Designing a minibinder against 6-hydroxymethyl-7,8-dihydropterin pyrophosphokinase

The target is 6-hydroxymethyl-7,8-dihydropterin pyrophosphokinase from Methanosarcinaceae.

Target sequence: MNFTEWESYYTEILNKFGFPKEKDEKTALWLSNEFKKVCSLENRNDKIFSILEEKISRRPVVVCGNAPSLEKEYIAFLKEKSRGNEIYIAADGAATVLLQNNRIPDIIVTDLDGKHPNDAIKEIEAVDKGALLLVHAHGDNLDKLEKYLPAFSDKINQNTIIPTCQCRPPDYLLNFGGFTDGDRCVFLADAFNAASVVLIGFDFKDPSVLPLKKKKLECAEKLIQLIREKEQNPEKIRFYSEL

Starting binder: MLPPAPDPYDPEANERYRAALRAYVESGRRLSPEERRAVKRFAARLFGVDLDGQREVRELLRQQDR

The two are predicted to dock like this:
């Protein structure tokens, strides 16, 4: 999804949640300036495009959300559905579950604000094991980005840390669409023309979540359905329950 | 001679620029070193904004390397 198309959904999200656009822009600009200190825009973006295109294009992708069912569904997927050639894209928190099950995600999509201590450190350390790390900047995570910058700053020149935002991206930052870590994984896979996408560890109707999380899950479900409806092949993007 | 690279967030200006670049390359003309740097900077700014537009610009630049 290009930014012009995304912008209308972004505006709707800001209004629905009461998020000030200016906070998103401040965090995005801060992260842009940190990348500018250490790399060239032209050379970096060309290399990042090639890396993402090679990883995702024409590949079977498994998108991992952090619903409680994730580990069970992952184990079952490996036994019953996997062909051994899938690309794993893991949302924040889901990456920890995959690592505990001896799966290094190919791509981790995070705002470094996971609910468990050390999730962010484990995600950053997974880069040394071959993961790509998409680091999201938004109005509520500047403190986390500042905290974890020392842990990932020396990796910026390796083209393995890919900064994103949900607002209009300043130089160095990217925006493929999406709001939550989970739906952003789907937007990423769609933007780079995955052959298929299977979603595991998603539960939009989890009754145990707090009201704000429930509202975010409803938004994520709508955004994922938007992508599914735009596909001419309705079987291209499927939840685990639909397999 | 190519026009100056536009703001990639203006979809009409973006499309006009890509059309001009396409015609320039298809006519058999070669980009100058200065023009090539400007096109590369534009492609870098398209990335994450208009990914299909960026794919087109990358392909046109690649054709110039033959």
């Amino acid at each position: 999804m290009n930014f012009t198309e995304w912008e209308s959904y972004y505006t709707e999200i800001l209004n629905k949640f009461g998020f000030p656009k200016e906070k998103d822009e401040k965090t995005a600009l801060w992260l842009s300036n940190e990348f500018k200190k250490v790399c060239s825009l032209e050379n970096r973006n060309d290399k990042i495009f090639s890396i993402l295109e090679e990883k995702i294009s024409r590949r079977p992708v498994v998108v991992c959300g952090n619903a409680p069912s994730l580990e069970k569904e992952y184990i079952a997927f490996l036994k019953e559905k996997s062909r051994g050639n899938e690309i794993y894209i893991a949302a924040d928190g889901a990456a920890t579950v995959l690592l505990q099950n001896n799966r290094i995600p190919d791509i981790i999509v995070t705002d470094l604000d996971g609910k468990h201590p050390n999730d962010a450190i484990k995600e950053i350390e997974a880069v040394d094991k071959g993961a790509l790390l998409l680091v999201h900047a938004h109005g509520d995570n500047l403190d986390k980005l500042e905290k974890y910058l020392p842990a990932f700053s020396d990796k910026i020149n390796q083209n393995t840390i890919i900064p994103t935002c949900q607002c209009r991206p300043p130089d160095y930052l990217l925006n493929f669409g999406g709001f939550t870590d989970g739906d952003r994984c789907v937007f990423l896979a769609d933007a780079f023309n995955a052959a298929s996408v299977v979603l595991i560890g998603f539960d939009f109707k989890d009754p145990s979540v707090l009201p704000l999380k429930k509202k975010k899950l409803e938004c994520a479900e709508k955004l994922i359905q938007l992508i599914r409806e735009k596909e001419q092949n309705p079987e291209k993007i499927r939840f685990y329950s639909e397999l | 001679m190519l026009p100056p690279a536009p703001d990639p967030y203006d979809p009409e200006a973006n499309e006009r620029y890509r059309a001009a670049l396409r015609a320039y390359v298809e006519s058999g003309r070669r980009l100058s070193p200065e023009e090539r740097r400007a096109v590369k900077r534009f492609a870098a700014r398209l990335f994450g904004v208009d990914l299909d537009g960026q794919r087109e610009v990358r392909e046109l630049l690649r054709q110039q390397d033959r």

All structures and outcomes here are computed predictions, and none has been tested experimentally.

1. The first candidate makes two replacements in the binder, D7Q and Q54R. D7 forms a salt bridge with target R168, and Q54, in helix 3, rests against target F49. The pair is predicted to be harmful. The binder has no reliable placement, perhaps partly because neutral glutamine cannot keep the charge pairing.

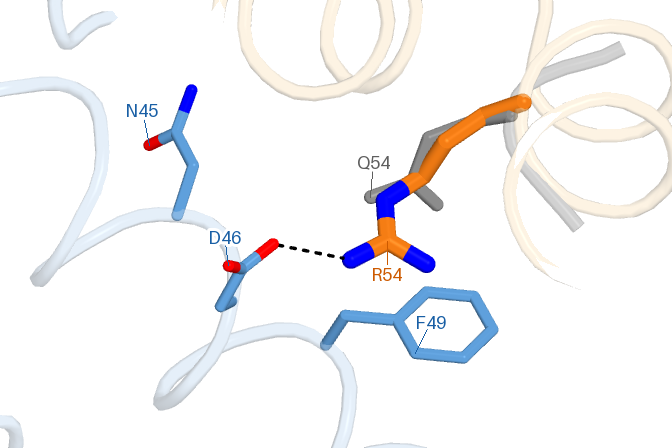
Q54R near target N45, D46 and F49, with the old side chain gray, the new one orange and target residues blue. Dashes in these pictures mark polar contacts in a single prediction; the text goes by what most predictions agree on, which may be fewer bonds.

2. F47L and L51Y alter two hydrophobic positions. F47, in helix 2, touches target N45, I48, F49, L174, F176 and F192, while L51, in helix 3, meets target F49, A191 and F192. This candidate comes out as harmful, with an uncertain binding position. Tyrosine may be too bulky here, though the two effects cannot be separated.

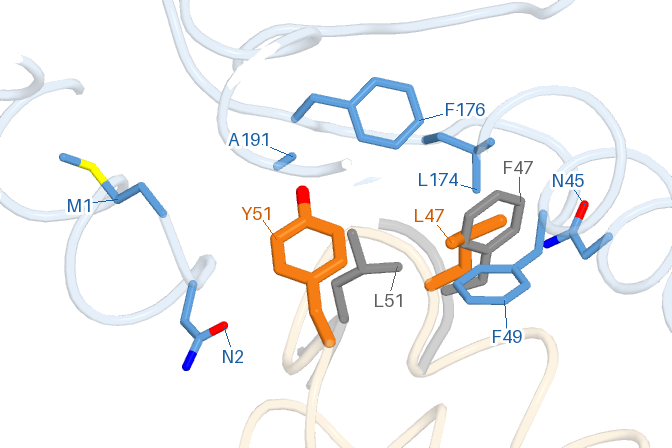
F47L and L51Y with target F49, L174, F176 and A191.

3. Next come D50G, L51I and R55L. Loop residue D50 grazes target N2, and L51 sits on the hydrophobic patch. R55 touches target F49, pairs with target E53 and hydrogen-bonds to the target's A191 backbone. The set is predicted to be very harmful. No convincing complex forms, possibly because leucine cannot supply arginine's polar contacts.

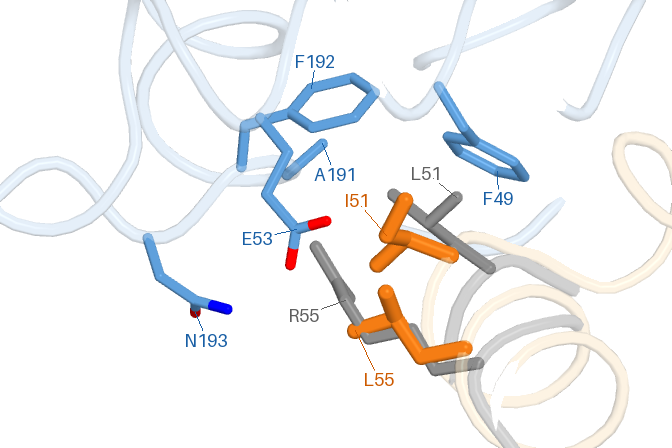
L51I and R55L with target F49, E53, A191 and F192.

4. D7N and D50S replace the loop aspartates that pair with target R168 and brush target N2, respectively. The predicted effect is strongly harmful, and docking is unresolved. Both candidates that neutralize D7 fare poorly, suggesting that its charge matters, although neither changes it alone.

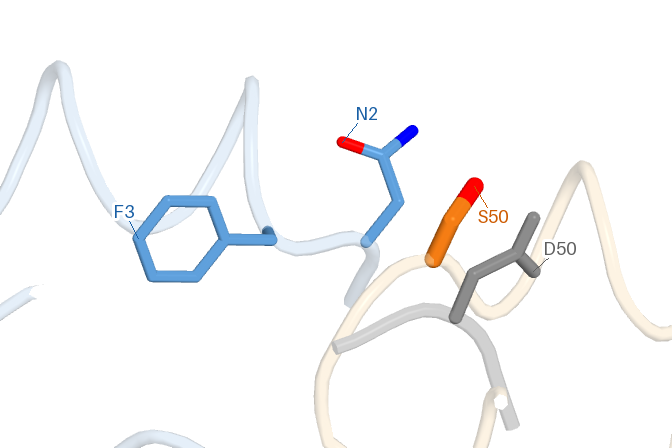
D50S beside target N2 and F3.

5. This candidate combines Y9A, R45Y and F47A. Loop residue Y9 touches target F3, R168 and P169, R45 in helix 2 pairs with target D171, and F47 covers the hydrophobic patch. Together the replacements are predicted to be very harmful. The binder cannot be placed reliably, plausibly because two rings and a charge disappear from their sites at once.

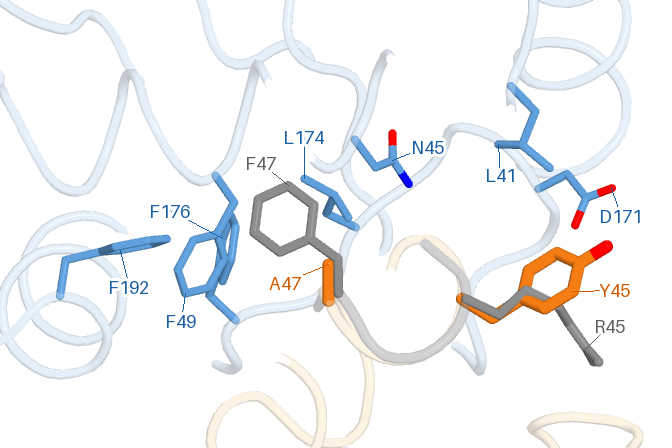
F47A and R45Y with target F49, D171, L174 and F176.

6. A44Q and F47E both fall in helix 2. A44 lies against target L41 and E42, its backbone hydrogen-bonding to target N45, which binder F47 also touches. The combination is modelled as severely harmful and yields no trustworthy pose. The cost of burying glutamate on a hydrophobic surface is one likely contributor.

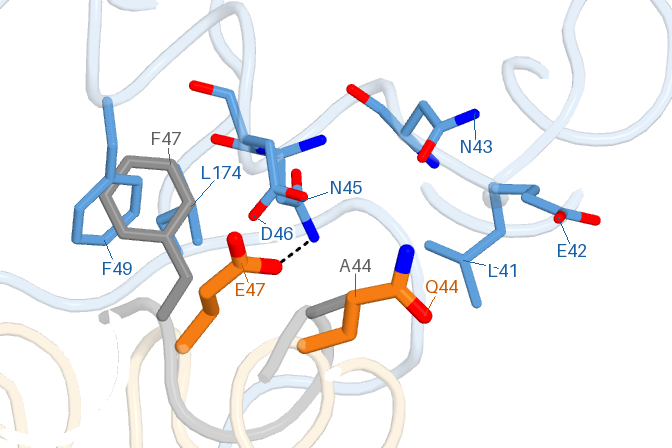
F47E and A44Q with target L41, E42, N45 and F49.

7. F47A, D50E and R55V change the ring on the hydrophobic patch, the light contact with target N2 and the partner of target E53. The prediction is again very harmful, with no dependable placement. Losing nonpolar coverage and a salt bridge together could explain it.

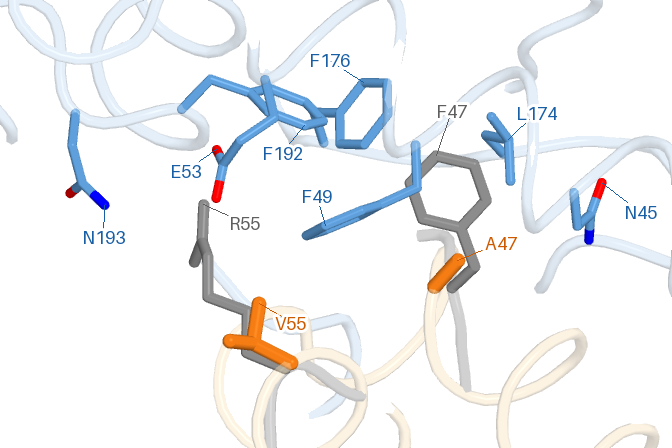
F47A and R55V overlaid on the earlier design's pose, with target F49, E53, L174 and F192.

8. E12R, R41A and A44E arrive together. E12, in helix 1, has no stable target contact, R41 leans on target E42, and A44 meets target L41, E42 and N45. They are predicted to be harmful. Neither R12 nor A41 engages the target steadily. E44 keeps the hydrogen bond to target N45 and adds one to the backbone of target D46, but sits near that residue's negative charge. Binder R45 also loses its salt bridge. Repulsion and lost contacts probably outweigh the gain.

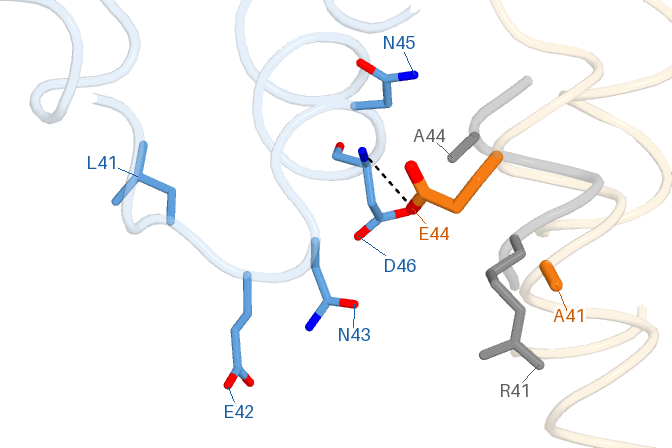
A44E and R41A with target L41, E42, N45 and D46.

9. Here the replacements are Y9F, K40E and F47L. Besides its ring contacts, Y9 hydrogen-bonds to the backbone of target P169. K40 skims target E42, and F47 occupies the hydrophobic patch. The set is predicted to be harmless, about level with the starting binder, which remains the best design so far. F9 keeps the ring contacts without the hydrogen bond, and E40 has no steady partner. L47 retains all its predecessor's partners except target F192, and binder P11 gains contact with target T4. Leucine seems able to do much of phenylalanine's job.

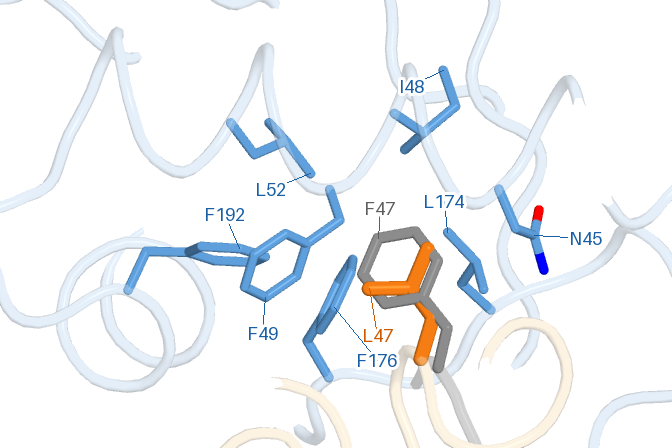
F47L among target N45, I48, F49, L174, F176 and F192.

10. F47A is paired with G48W. Next to F47 on the hydrophobic patch, G48 lightly contacts target L174, N175 and F176. A strongly harmful effect is predicted, and the complex is poorly defined. Alanine may leave a gap, while tryptophan may crowd the neighboring backbone.

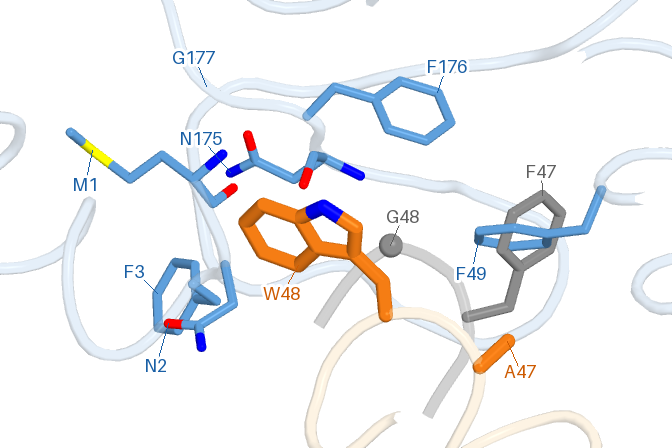
G48W and F47A with target F3, F49, N175 and F176.

11. F47Y adds a hydroxyl to the ring on the patch, and R58K changes a helix 3 residue that pairs with target D46, touches target F49 and hydrogen-bonds to target S50. This is predicted to be harmful, leaving placement uncertain. The hydroxyl may suit nonpolar surroundings poorly, or lysine may fail to reproduce arginine's contacts.

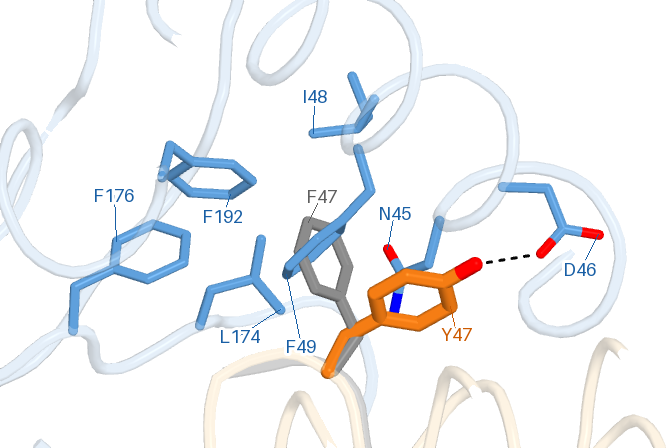
F47Y near target N45, I48, F49 and L174.

12. F47Y returns on the same patch, now with V49G. Binder V49 shares a backbone hydrogen bond with target F3. This pairing also comes out as harmful, without a credible pose. Glycine can still make that bond, so its flexibility or the tyrosine hydroxyl could be responsible.

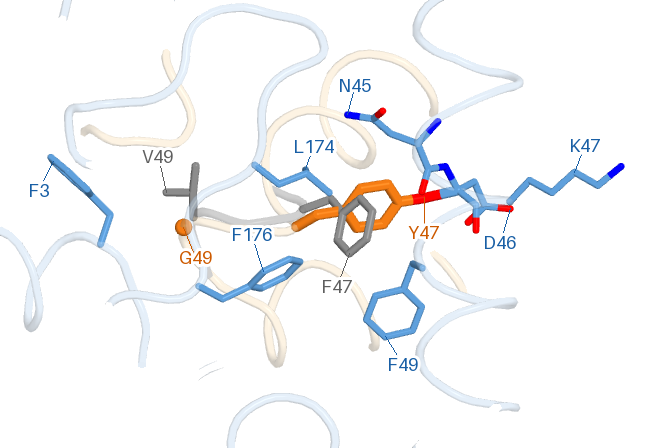
F47Y and V49G with target F3, F49, L174 and F176.

13. F47L is combined with Q54F. Both old residues touch target F49, with F47 also spanning the surrounding patch. The pair is predicted to be very helpful, and this becomes the best design so far. L47 contacts target N45, F49 and L174, F54 lies against target F49, and binder Y9 loses contact with target F3. Aromatic packing by F54 is a plausible explanation, given that F47L appeared earlier without benefit, but no candidate isolates it.

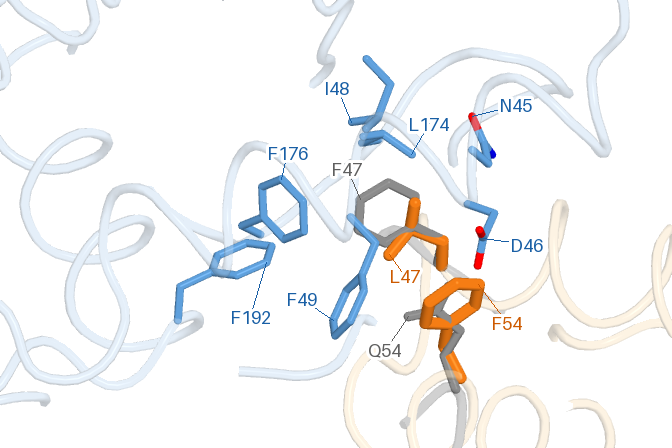
F47L and Q54F with target N45, F49 and L174.

14. Building on candidate 13, this one adds N14Q, L51V and D52E. N14 and D52 lack steady target contacts, while L51 now touches target F49, F176, A191 and F192. The predicted effect is helpful, so all three carry forward in the best design so far. V51 keeps the same partners, E52 brushes target A191 and N193, and Q14 still has no steady partner. Binder P11 gains contact with target T4. These small shifts do not clearly explain the improvement.

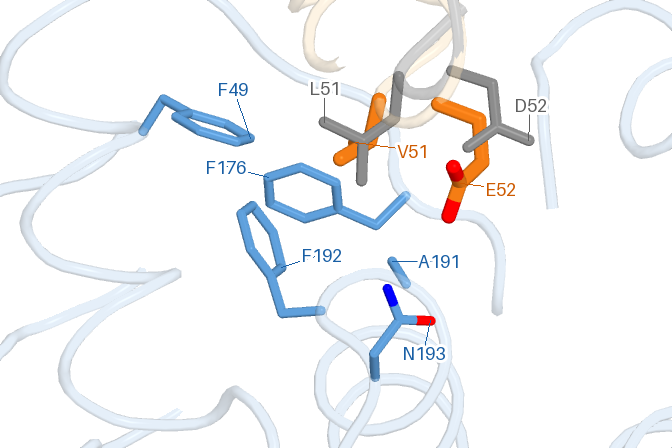
L51V and D52E with target F49, F176, A191, F192 and N193.

15. G48W and F54V are tried on that design, where G48 makes a backbone hydrogen bond with target N175 and F54 rests on target F49. They are predicted to be very harmful. W48 touches target F3, P169 and L174 but gives up the hydrogen bond, while V54 still reaches target F49. Binder Y9 and V49 lose their packing against target P169, and binder P11 leaves target T4. Tryptophan may displace its neighbors, and valine probably covers less surface than the ring.

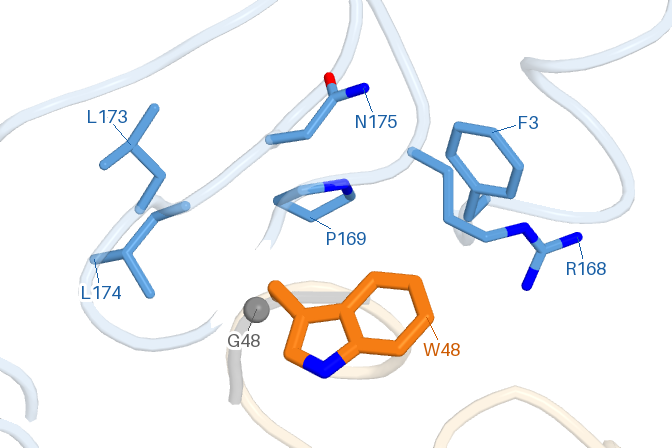
G48W with target F3, P169, L174 and N175.

16. The next set is R45E, V49T and R58E. R45 pairs with target D171, V49 touches target F3 and P169, and R58 engages target D46, F49 and S50. The modelled result is strongly harmful. T49 preserves valine's contacts, but E45 has no steady partner and E58 sits near the like charge of target D46. Binder K40 gains a salt bridge to that aspartate, while binder Y9 and R41 lose their contacts with target P169 and E42, respectively. The charge reversals are the likeliest cause.

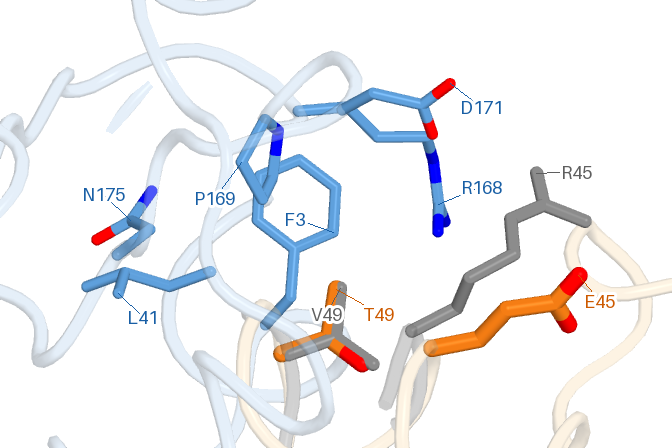
V49T and R45E with target F3, P169 and D171.

17. A44L and R45K change the alanine beside target L41, E42 and N45 and the arginine paired with target D171. They are predicted to be very harmful. The binder docks differently: L44 meets target N45, I48, F49 and L174, while K45 touches target L174 and hydrogen-bonds to the backbones of target P170 and L173. Leucine may be too large for the original site, though lysine could also drive the shift.

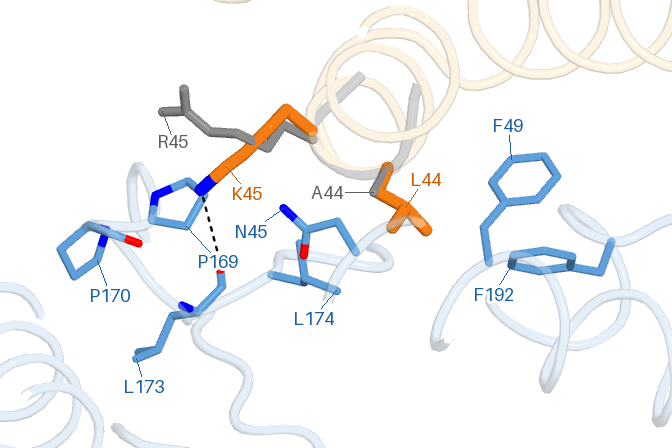
A44L and R45K near target F49, P170, L173 and L174, with the old binder overlaid on the candidate's pose.

The best design overall is candidate 14, which carries N14Q, F47L, L51V, D52E and Q54F. It is predicted to be far better than the starting binder, with a confidently modelled interface.

Final binder: MLPPAPDPYDPEAQERYRAALRAYVESGRRLSPEERRAVKRFAARLLGVDVEGFREVRELLRQQDR

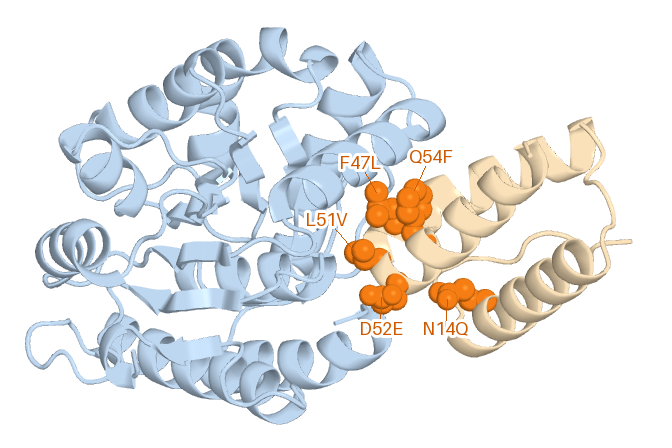
The whole final complex, with the target pale blue, the binder pale orange and side chains that differ from the start as orange spheres.

The predictions favor hydrophobic coverage of target F49 and its neighbors, best supplied here by leucine at binder position 47, valine at 51 and phenylalanine at 54. Around that patch they favor complementary charges, with binder D7, R45, R55 and R58 facing target R168, D171, E53 and D46, respectively. They also favor small residues at binder positions 44 and 48, an aromatic ring at 9, and backbone hydrogen bonds from binder G48 and V49 to target N175 and F3.

They disfavor candidates that remove or reverse those charges, enlarge binder positions 44 or 48, or put alanine, glutamate or tyrosine at 47. Because every candidate changes several residues, each single-position preference remains an inference.